Student: The target is a STAS-like domain-containing protein from Coprobacillaceae.

Target sequence: MEIEIVQYAQGDTAVSYDEGKKCYAEIKKCLNKNERIILNFKDVNYVITAFLNPIIGDLIMENDENIMNRIEIENANNDILNKIKIVKDGALLKRNDLDEE

Starting antibody Fv, numbered sequentially along each chain: VH: EVQLLESGGGVVQPGGSLRLSCAASGFTFSEYKMNWVRQAPGRGLEWVSAILLSSSSTYYADSVKGRFTISRDNSKNTLYLQMNSLRAEDTAVYYCAKVIESGGRLVSIRALDYWGQGTLVTVSS VL: DIVMTQSPLSLPVTPGEPASISCRSSQSLLNVFGFNYLDWYLQKPGQSPQLLIYLASNRFSGVPDRFSGSGSGTDFTLKISRVEAEDVGVYYCMQTYEYPLTFGQGTRLEIK

The structures and binding effects here are model predictions, so experiments might show something different.

Is the VL V32H candidate predicted to bind less or more avidly than the starting design?

Tutor: Less avidly. In CDR-L1, Val32 rests against target Asn78, Leu81 and Asn82. Histidine keeps those contacts and adds hydrogen bonds to both asparagines, while VH hydrogen bonds to the target are both gained and lost. The contacts don't explain the decline.

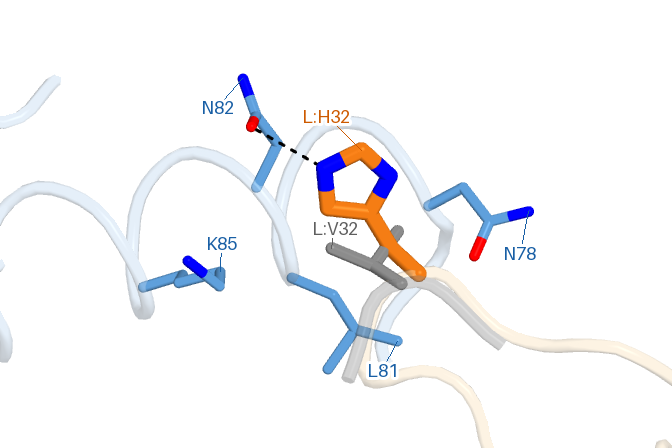
VL V32H near target Asn78, Leu81, Asn82 and Lys85, with the old side chain gray, the new one orange and the target's residues blue. In every panel, a dashed line is a polar contact in that particular model; the text goes by what most predictions agree on, which may be fewer bonds.

Student: Say we put in VL N31Y. Is the prediction a gain, a loss or no real change?

Tutor: A large loss. Asn31 of CDR-L1 only grazes target Leu81, and with tyrosine there the complex cannot be modelled reliably. The ring may disturb the loop, but that is conjecture.

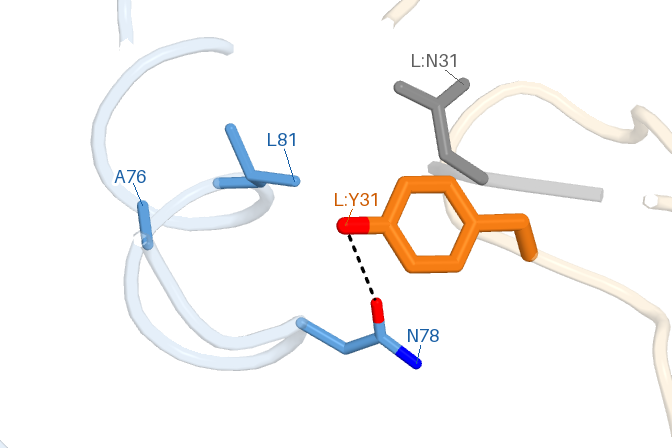
VL N31Y with target Ala76, Asn78 and Leu81.

Student: What would you expect VH T58I/L106S to do to binding strength?

Tutor: Probably weaken it. Position 58 in CDR-H2 just brushes target Lys42 either way. Leu106 in CDR-H3 nestles against target Met68, Ile71, Ile73 and Lys88, whereas serine retains only the Met68 packing, and its backbone bond moves from Ile71 to Ile73. VH Arg105 loses its backbone bonds too. Giving up hydrophobic contact is the likely cost, though the mutations aren't separated.

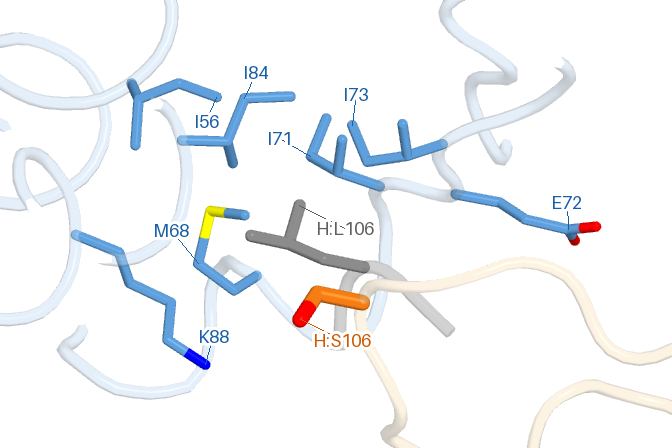
VH L106S with target Met68, Ile71, Ile73 and Lys88.

Student: If VL Y99N were the only difference from the running best, would predicted binding stay the same?

Tutor: Yes, about the same. Tyr99 in CDR-L3 lies at the fringe of target Glu74 and Asn75, and asparagine makes no lasting contact. The ring seems to contribute little, and the starting design remains the running best.

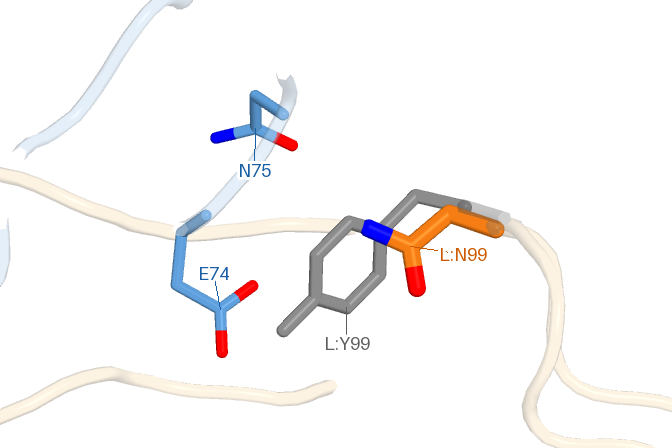
VL Y99N with target Glu74 and Asn75.

Student: Does VL F33Y come out more or less avid in the predictions?

Tutor: About equally avid. Phe33 in CDR-L1 lies against the target helix at Leu81 and Lys85. Tyrosine does likewise and hydrogen-bonds to the Leu81 backbone. The shared ring probably does the work, and the mutation isn't kept.

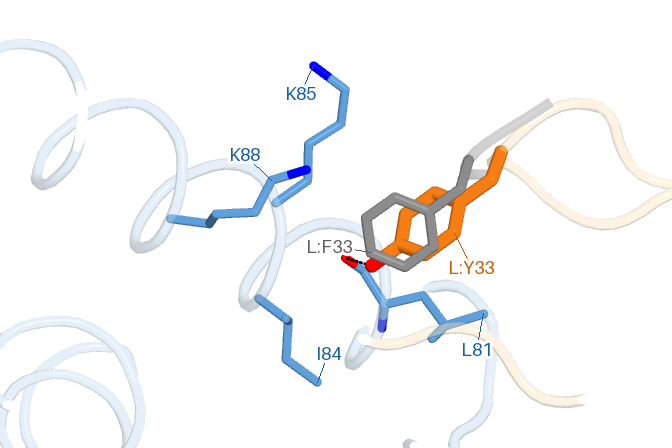
VL F33Y with target Leu81, Ile84, Lys85 and Lys88.

Student: Suppose we make VH L52I. Predicted gain, loss or neither?

Tutor: A gain, making this the running best. Leu52 in CDR-H2 contacts target Glu2 and Glu74, while isoleucine in this model contacts just Glu2. Elsewhere, VH Leu53 settles against target Glu2 and VL Phe33 reaches target Ile84 and Lys88, though some other contacts go. Branching nearer the backbone may seat the loop better, but the local contacts don't establish that.

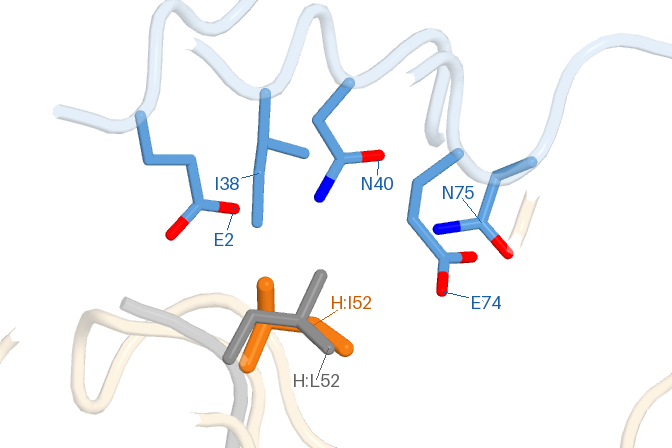
VH L52I with target Glu2, Ile38, Asn40 and Glu74.

Student: What effect do you expect from VH S54R/R110Y?

Tutor: Probably much weaker binding. In CDR-H2, position 54 loses its backbone hydrogen bond to target Glu2. In CDR-H3, Arg110 gives up a salt bridge with target Glu74 for tyrosine's packing and neutral hydrogen bond. The bridge from VH Glu101 to target Arg36 also breaks. Charge pairing plausibly matters, but either mutation could be responsible.

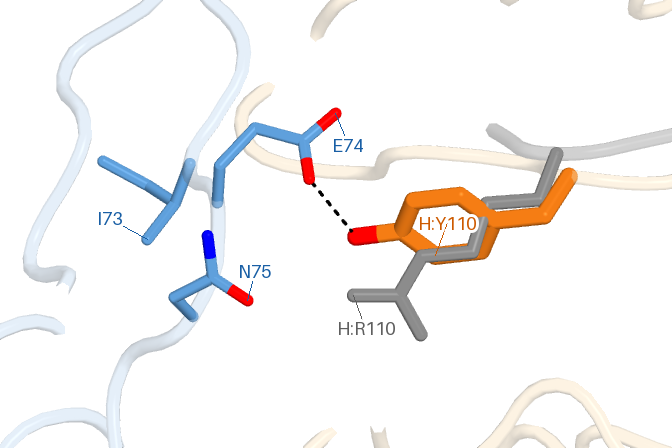
VH R110Y with target Ile73, Glu74 and Asn75.

Student: With VH R105D/VL F60A, would modelled binding be unchanged?

Tutor: No, it would increase, and both mutations join the running best. Asp105 in CDR-H3 keeps the backbone bonds to target Met68 and Ile71 but drops arginine's hydrogen bond to Asn69. VH Val107 gains a backbone bond with target Ile73, which may extend the loop's pairing with that strand. VL position 60 in CDR-L2 has no persistent target contact before or after. Neither mutation can be credited alone.

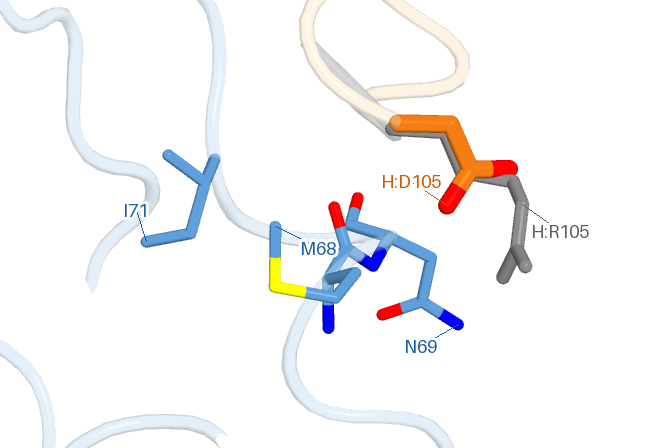
VH R105D with target Met68, Asn69 and Ile71.

Student: Is the VH S56T candidate predicted to bind less or more avidly than the running best?

Tutor: About equally. Serine and threonine both offer a hydroxyl to target Glu4 from CDR-H2. The extra methyl seems to make no difference, so serine stays.

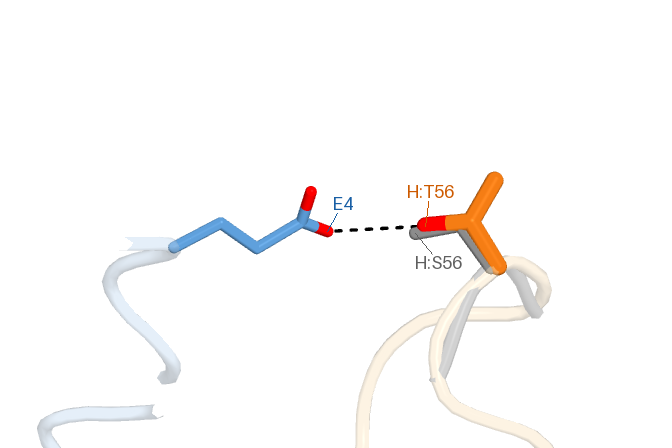
VH S56T with target Glu4.

Student: Say we introduce VH L53F/S108M. Gain, loss or no real change in computed binding?

Tutor: A large loss. Phe53 in CDR-H2 covers target Met1, Glu2 and Ile38 as leucine does, but lacks the backbone bond to Glu2. In CDR-H3, Ser108 hydrogen-bonds to the backbone of target Ile73, while methionine merely leans on Ile73 and Glu74. Both larger side chains may disrupt close polar contacts, in unknown shares.

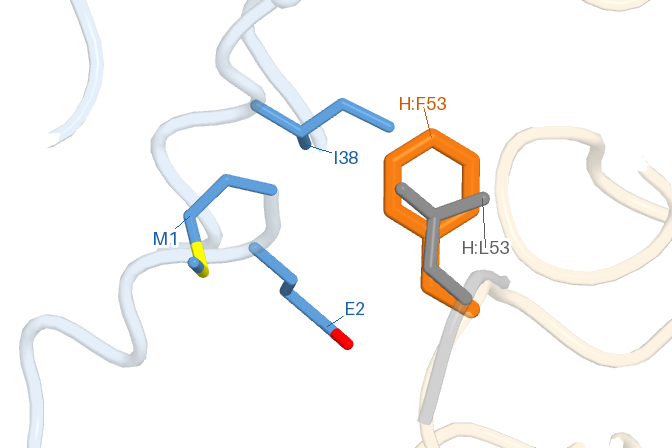
VH L53F with target Met1, Glu2 and Ile38.

Student: What should we expect VH G104W/S108I to do?

Tutor: Probably weaken binding greatly. Gly104 in CDR-H3 skims target Arg36, Met68, Asn69 and Ile71, and Ser108 bonds to the Ile73 backbone. No trustworthy arrangement emerges for the candidate, so its contacts are unknown. Tryptophan may crowd the loop, and isoleucine lacks serine's hydroxyl.

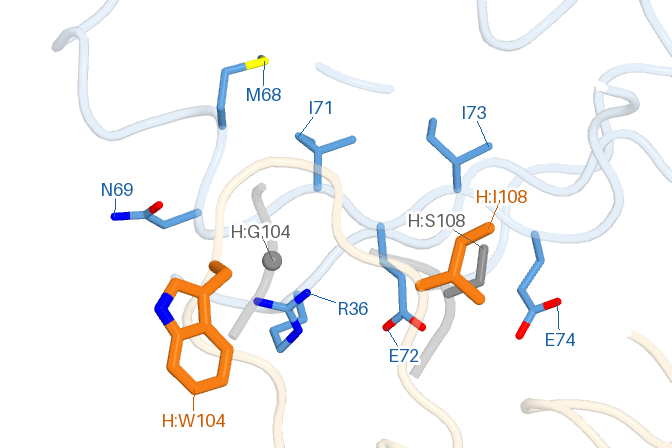
VH G104W/S108I with target Arg36, Met68, Asn69, Ile71, Glu72, Ile73 and Glu74.

Student: If VH L106F/VL F35Y were the only difference, would predicted binding hold steady?

Tutor: No, it would rise, and both are carried forward. Leu106 touches target Met68, Ile71 and Ile73. Phenylalanine keeps these, along with the backbone bond to Ile71, and also reaches Ile56, Ile84 and Lys88. VL position 35 in CDR-L1 makes no sustained target contact with either ring. Better filling of a hydrophobic pocket is the likeliest explanation, although L106F isn't isolated.

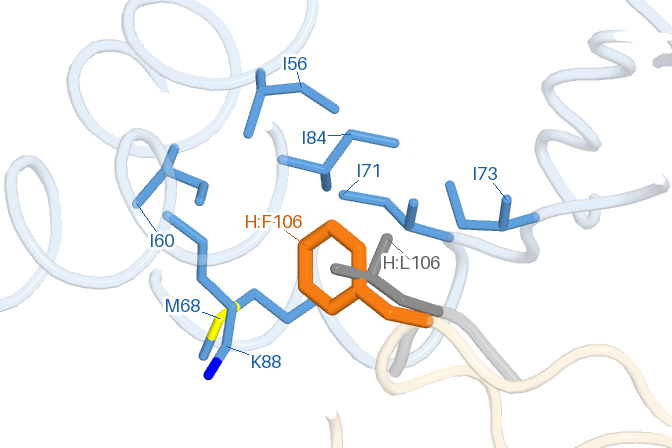
VH L106F with target Ile56, Ile60, Met68, Ile71, Ile73, Ile84 and Lys88.

Student: Would VH V107K/R110N bind less or more avidly, by prediction?

Tutor: Far less avidly. In CDR-H3, Val107 pairs its backbone with target Ile73, and Arg110 forms the salt bridge with Glu74. The candidate's placement is too uncertain to read contacts from. Asparagine cannot supply that charge, and lysine favors strand geometry less than valine does, so either might contribute.

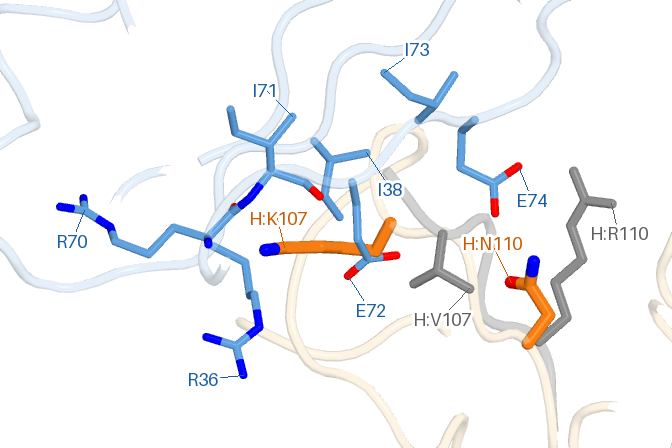
VH V107K/R110N laid onto the running best's pose, with target Arg36, Ile71, Glu72, Ile73 and Glu74.

Student: Suppose we try VH K33R/I52R. Is that a predicted gain, a loss or neither?

Tutor: A large loss. Lys33 in CDR-H1 forms salt bridges with target Glu72 and Glu74, and Ile52 in the running best lies against Glu2 and Glu74. Arginines might seem to suit such acidic partners, yet no dependable binding geometry results. Their bulk may not fit.

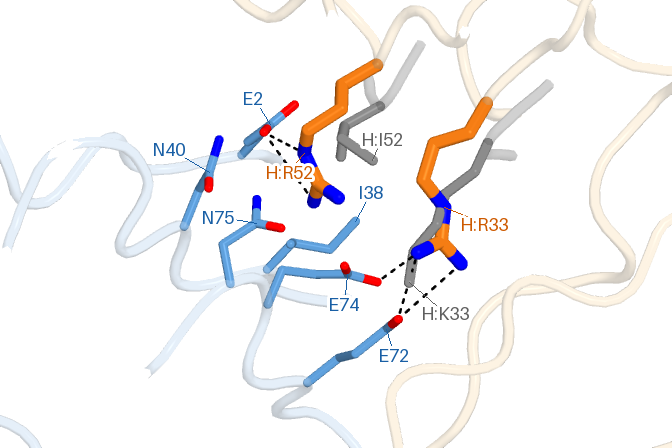
VH K33R/I52R with target Glu2, Ile38, Asn40, Glu72 and Glu74.

Student: What do you expect VH S102G/G104K to do to binding?

Tutor: Probably weaken it sharply. In the running best, Ser102 of CDR-H3 has a backbone bond to target Arg36, and Gly104 has one to Asn69. Gly102 hardly reaches the target, and Lys104 simply rests on Asn69. VH Asp105 loses its backbone bonds and VH Glu101 its salt bridge. Moving the glycine may reshape the loop, though I can't say which mutation matters more.

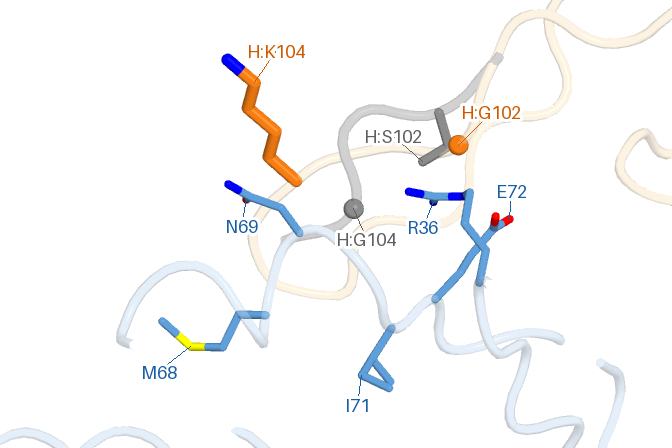
VH S102G/G104K with target Arg36, Met68, Asn69, Ile71 and Glu72.

Student: With VH I52R alone, would predicted binding remain the same?

Tutor: No, it would fall steeply. Arginine keeps isoleucine's contacts with target Glu2 and Glu74 and adds a salt bridge to Glu74. However, VH Leu53 and Ser54 lose contacts with Glu2, and VH Tyr59 stops packing against target Asn75. The long side chain may displace CDR-H2, costing more than the charge earns. This mutation could also suffice to explain the K33R/I52R result.

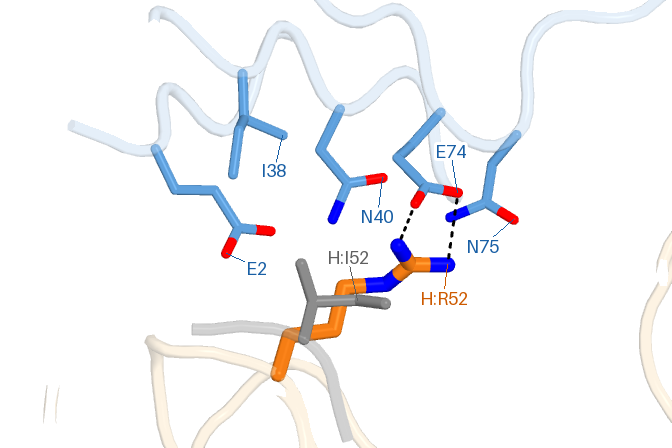
VH I52R with target Glu2, Ile38, Asn40, Glu74 and Asn75.

Student: Is VH S108I by itself predicted to be more or less avid than the running best?

Tutor: Much less avid. Serine's hydrogen bond to the target Ile73 backbone disappears, and isoleucine makes only glancing contact with Glu72, Ile73 and Glu74. VH Asp105 also loses its backbone bonds to target Met68 and Ile71. Together with the methionine candidate, this suggests that position 108 needs a small polar side chain.

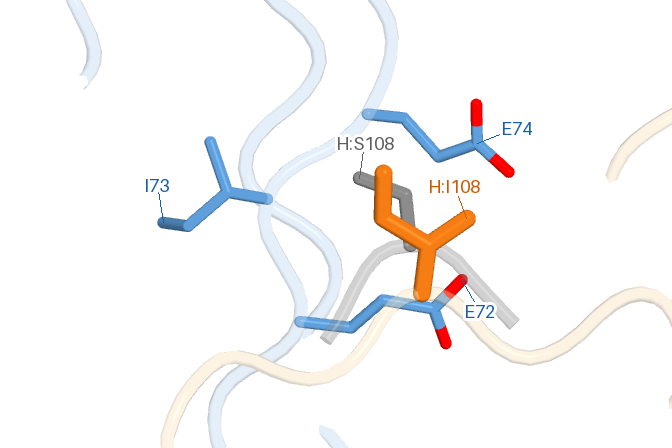
VH S108I with target Glu72, Ile73 and Glu74.

Student: Say we make VH I52Y/F106L. Gain, loss or no real change in the prediction?

Tutor: A large loss. Tyr52 keeps the contacts with target Glu2 and Glu74, reaches Asn40 and hydrogen-bonds to Glu74. Leu106 gives up target Ile56, Ile84 and Lys88, and the backbone pairing of CDR-H3 with Ile71 and Ile73 is lost. An underfilled pocket and excess bulk at 52 would both fit the earlier candidates, but they aren't distinguished here.

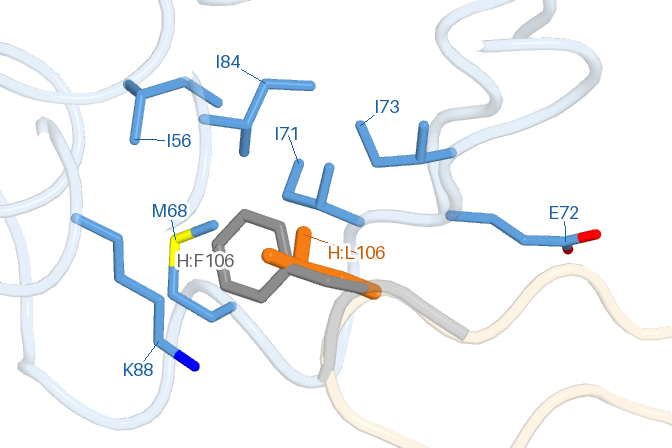
VH F106L with target Ile56, Met68, Ile71, Ile73, Ile84 and Lys88.

Student: Which design is the best overall?

Tutor: The one carrying VH L52I/R105D/L106F and VL F35Y/F60A. It is predicted to bind far better than the start, and its interface is modelled with confidence.

Its sequence: VH: EVQLLESGGGVVQPGGSLRLSCAASGFTFSEYKMNWVRQAPGRGLEWVSAIILSSSSTYYADSVKGRFTISRDNSKNTLYLQMNSLRAEDTAVYYCAKVIESGGDFVSIRALDYWGQGTLVTVSS VL: DIVMTQSPLSLPVTPGEPASISCRSSQSLLNVFGYNYLDWYLQKPGQSPQLLIYLASNRASGVPDRFSGSGSGTDFTLKISRVEAEDVGVYYCMQTYEYPLTFGQGTRLEIK

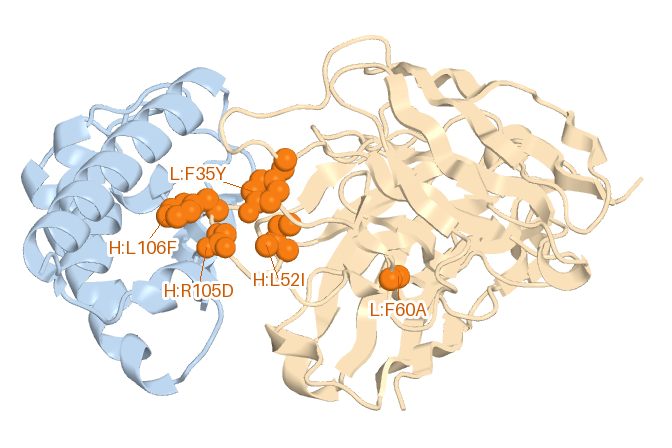
The whole final complex, with the target pale blue, the binder pale orange and side chains that differ from the start as orange spheres.

Student: So what does this target want from a binder?

Tutor: The predictions favor a CDR-H3 whose backbone, from VH Gly104 to Val107, pairs with target Met68, Asn69, Ile71 and Ile73. They favor a large hydrophobic side chain at VH 106, with phenylalanine the best of those tried, in the pocket lined by target Ile56, Met68, Ile71, Ile73 and Ile84. Small, polar VH Ser108 secures the Ile73 backbone.

Around that core, the favored design pairs VH Lys33 with target Glu72 and Glu74, VH Arg110 with Glu74, and VH Glu101 with target Arg36. CDR-H2 does best with compact, branched Ile52 and keeps Leu53, while small hydroxyl side chains at VH 54, 56 and 57 meet target Glu2, Glu4 and Asn40. On the target helix around Leu81, the predictions favor VL Val32 and either phenylalanine or tyrosine at VL 33.

They argue against arginine at VH 52, larger hydrophobic residues at VH 108, tyrosine at VL 31 and histidine at VL 32. Evidence from paired mutations also cautions against replacing VH Gly104 or Arg110, or shrinking VH 106. An added hydrogen bond or salt bridge does not ensure better predicted binding, especially when the surrounding loops lose their contacts.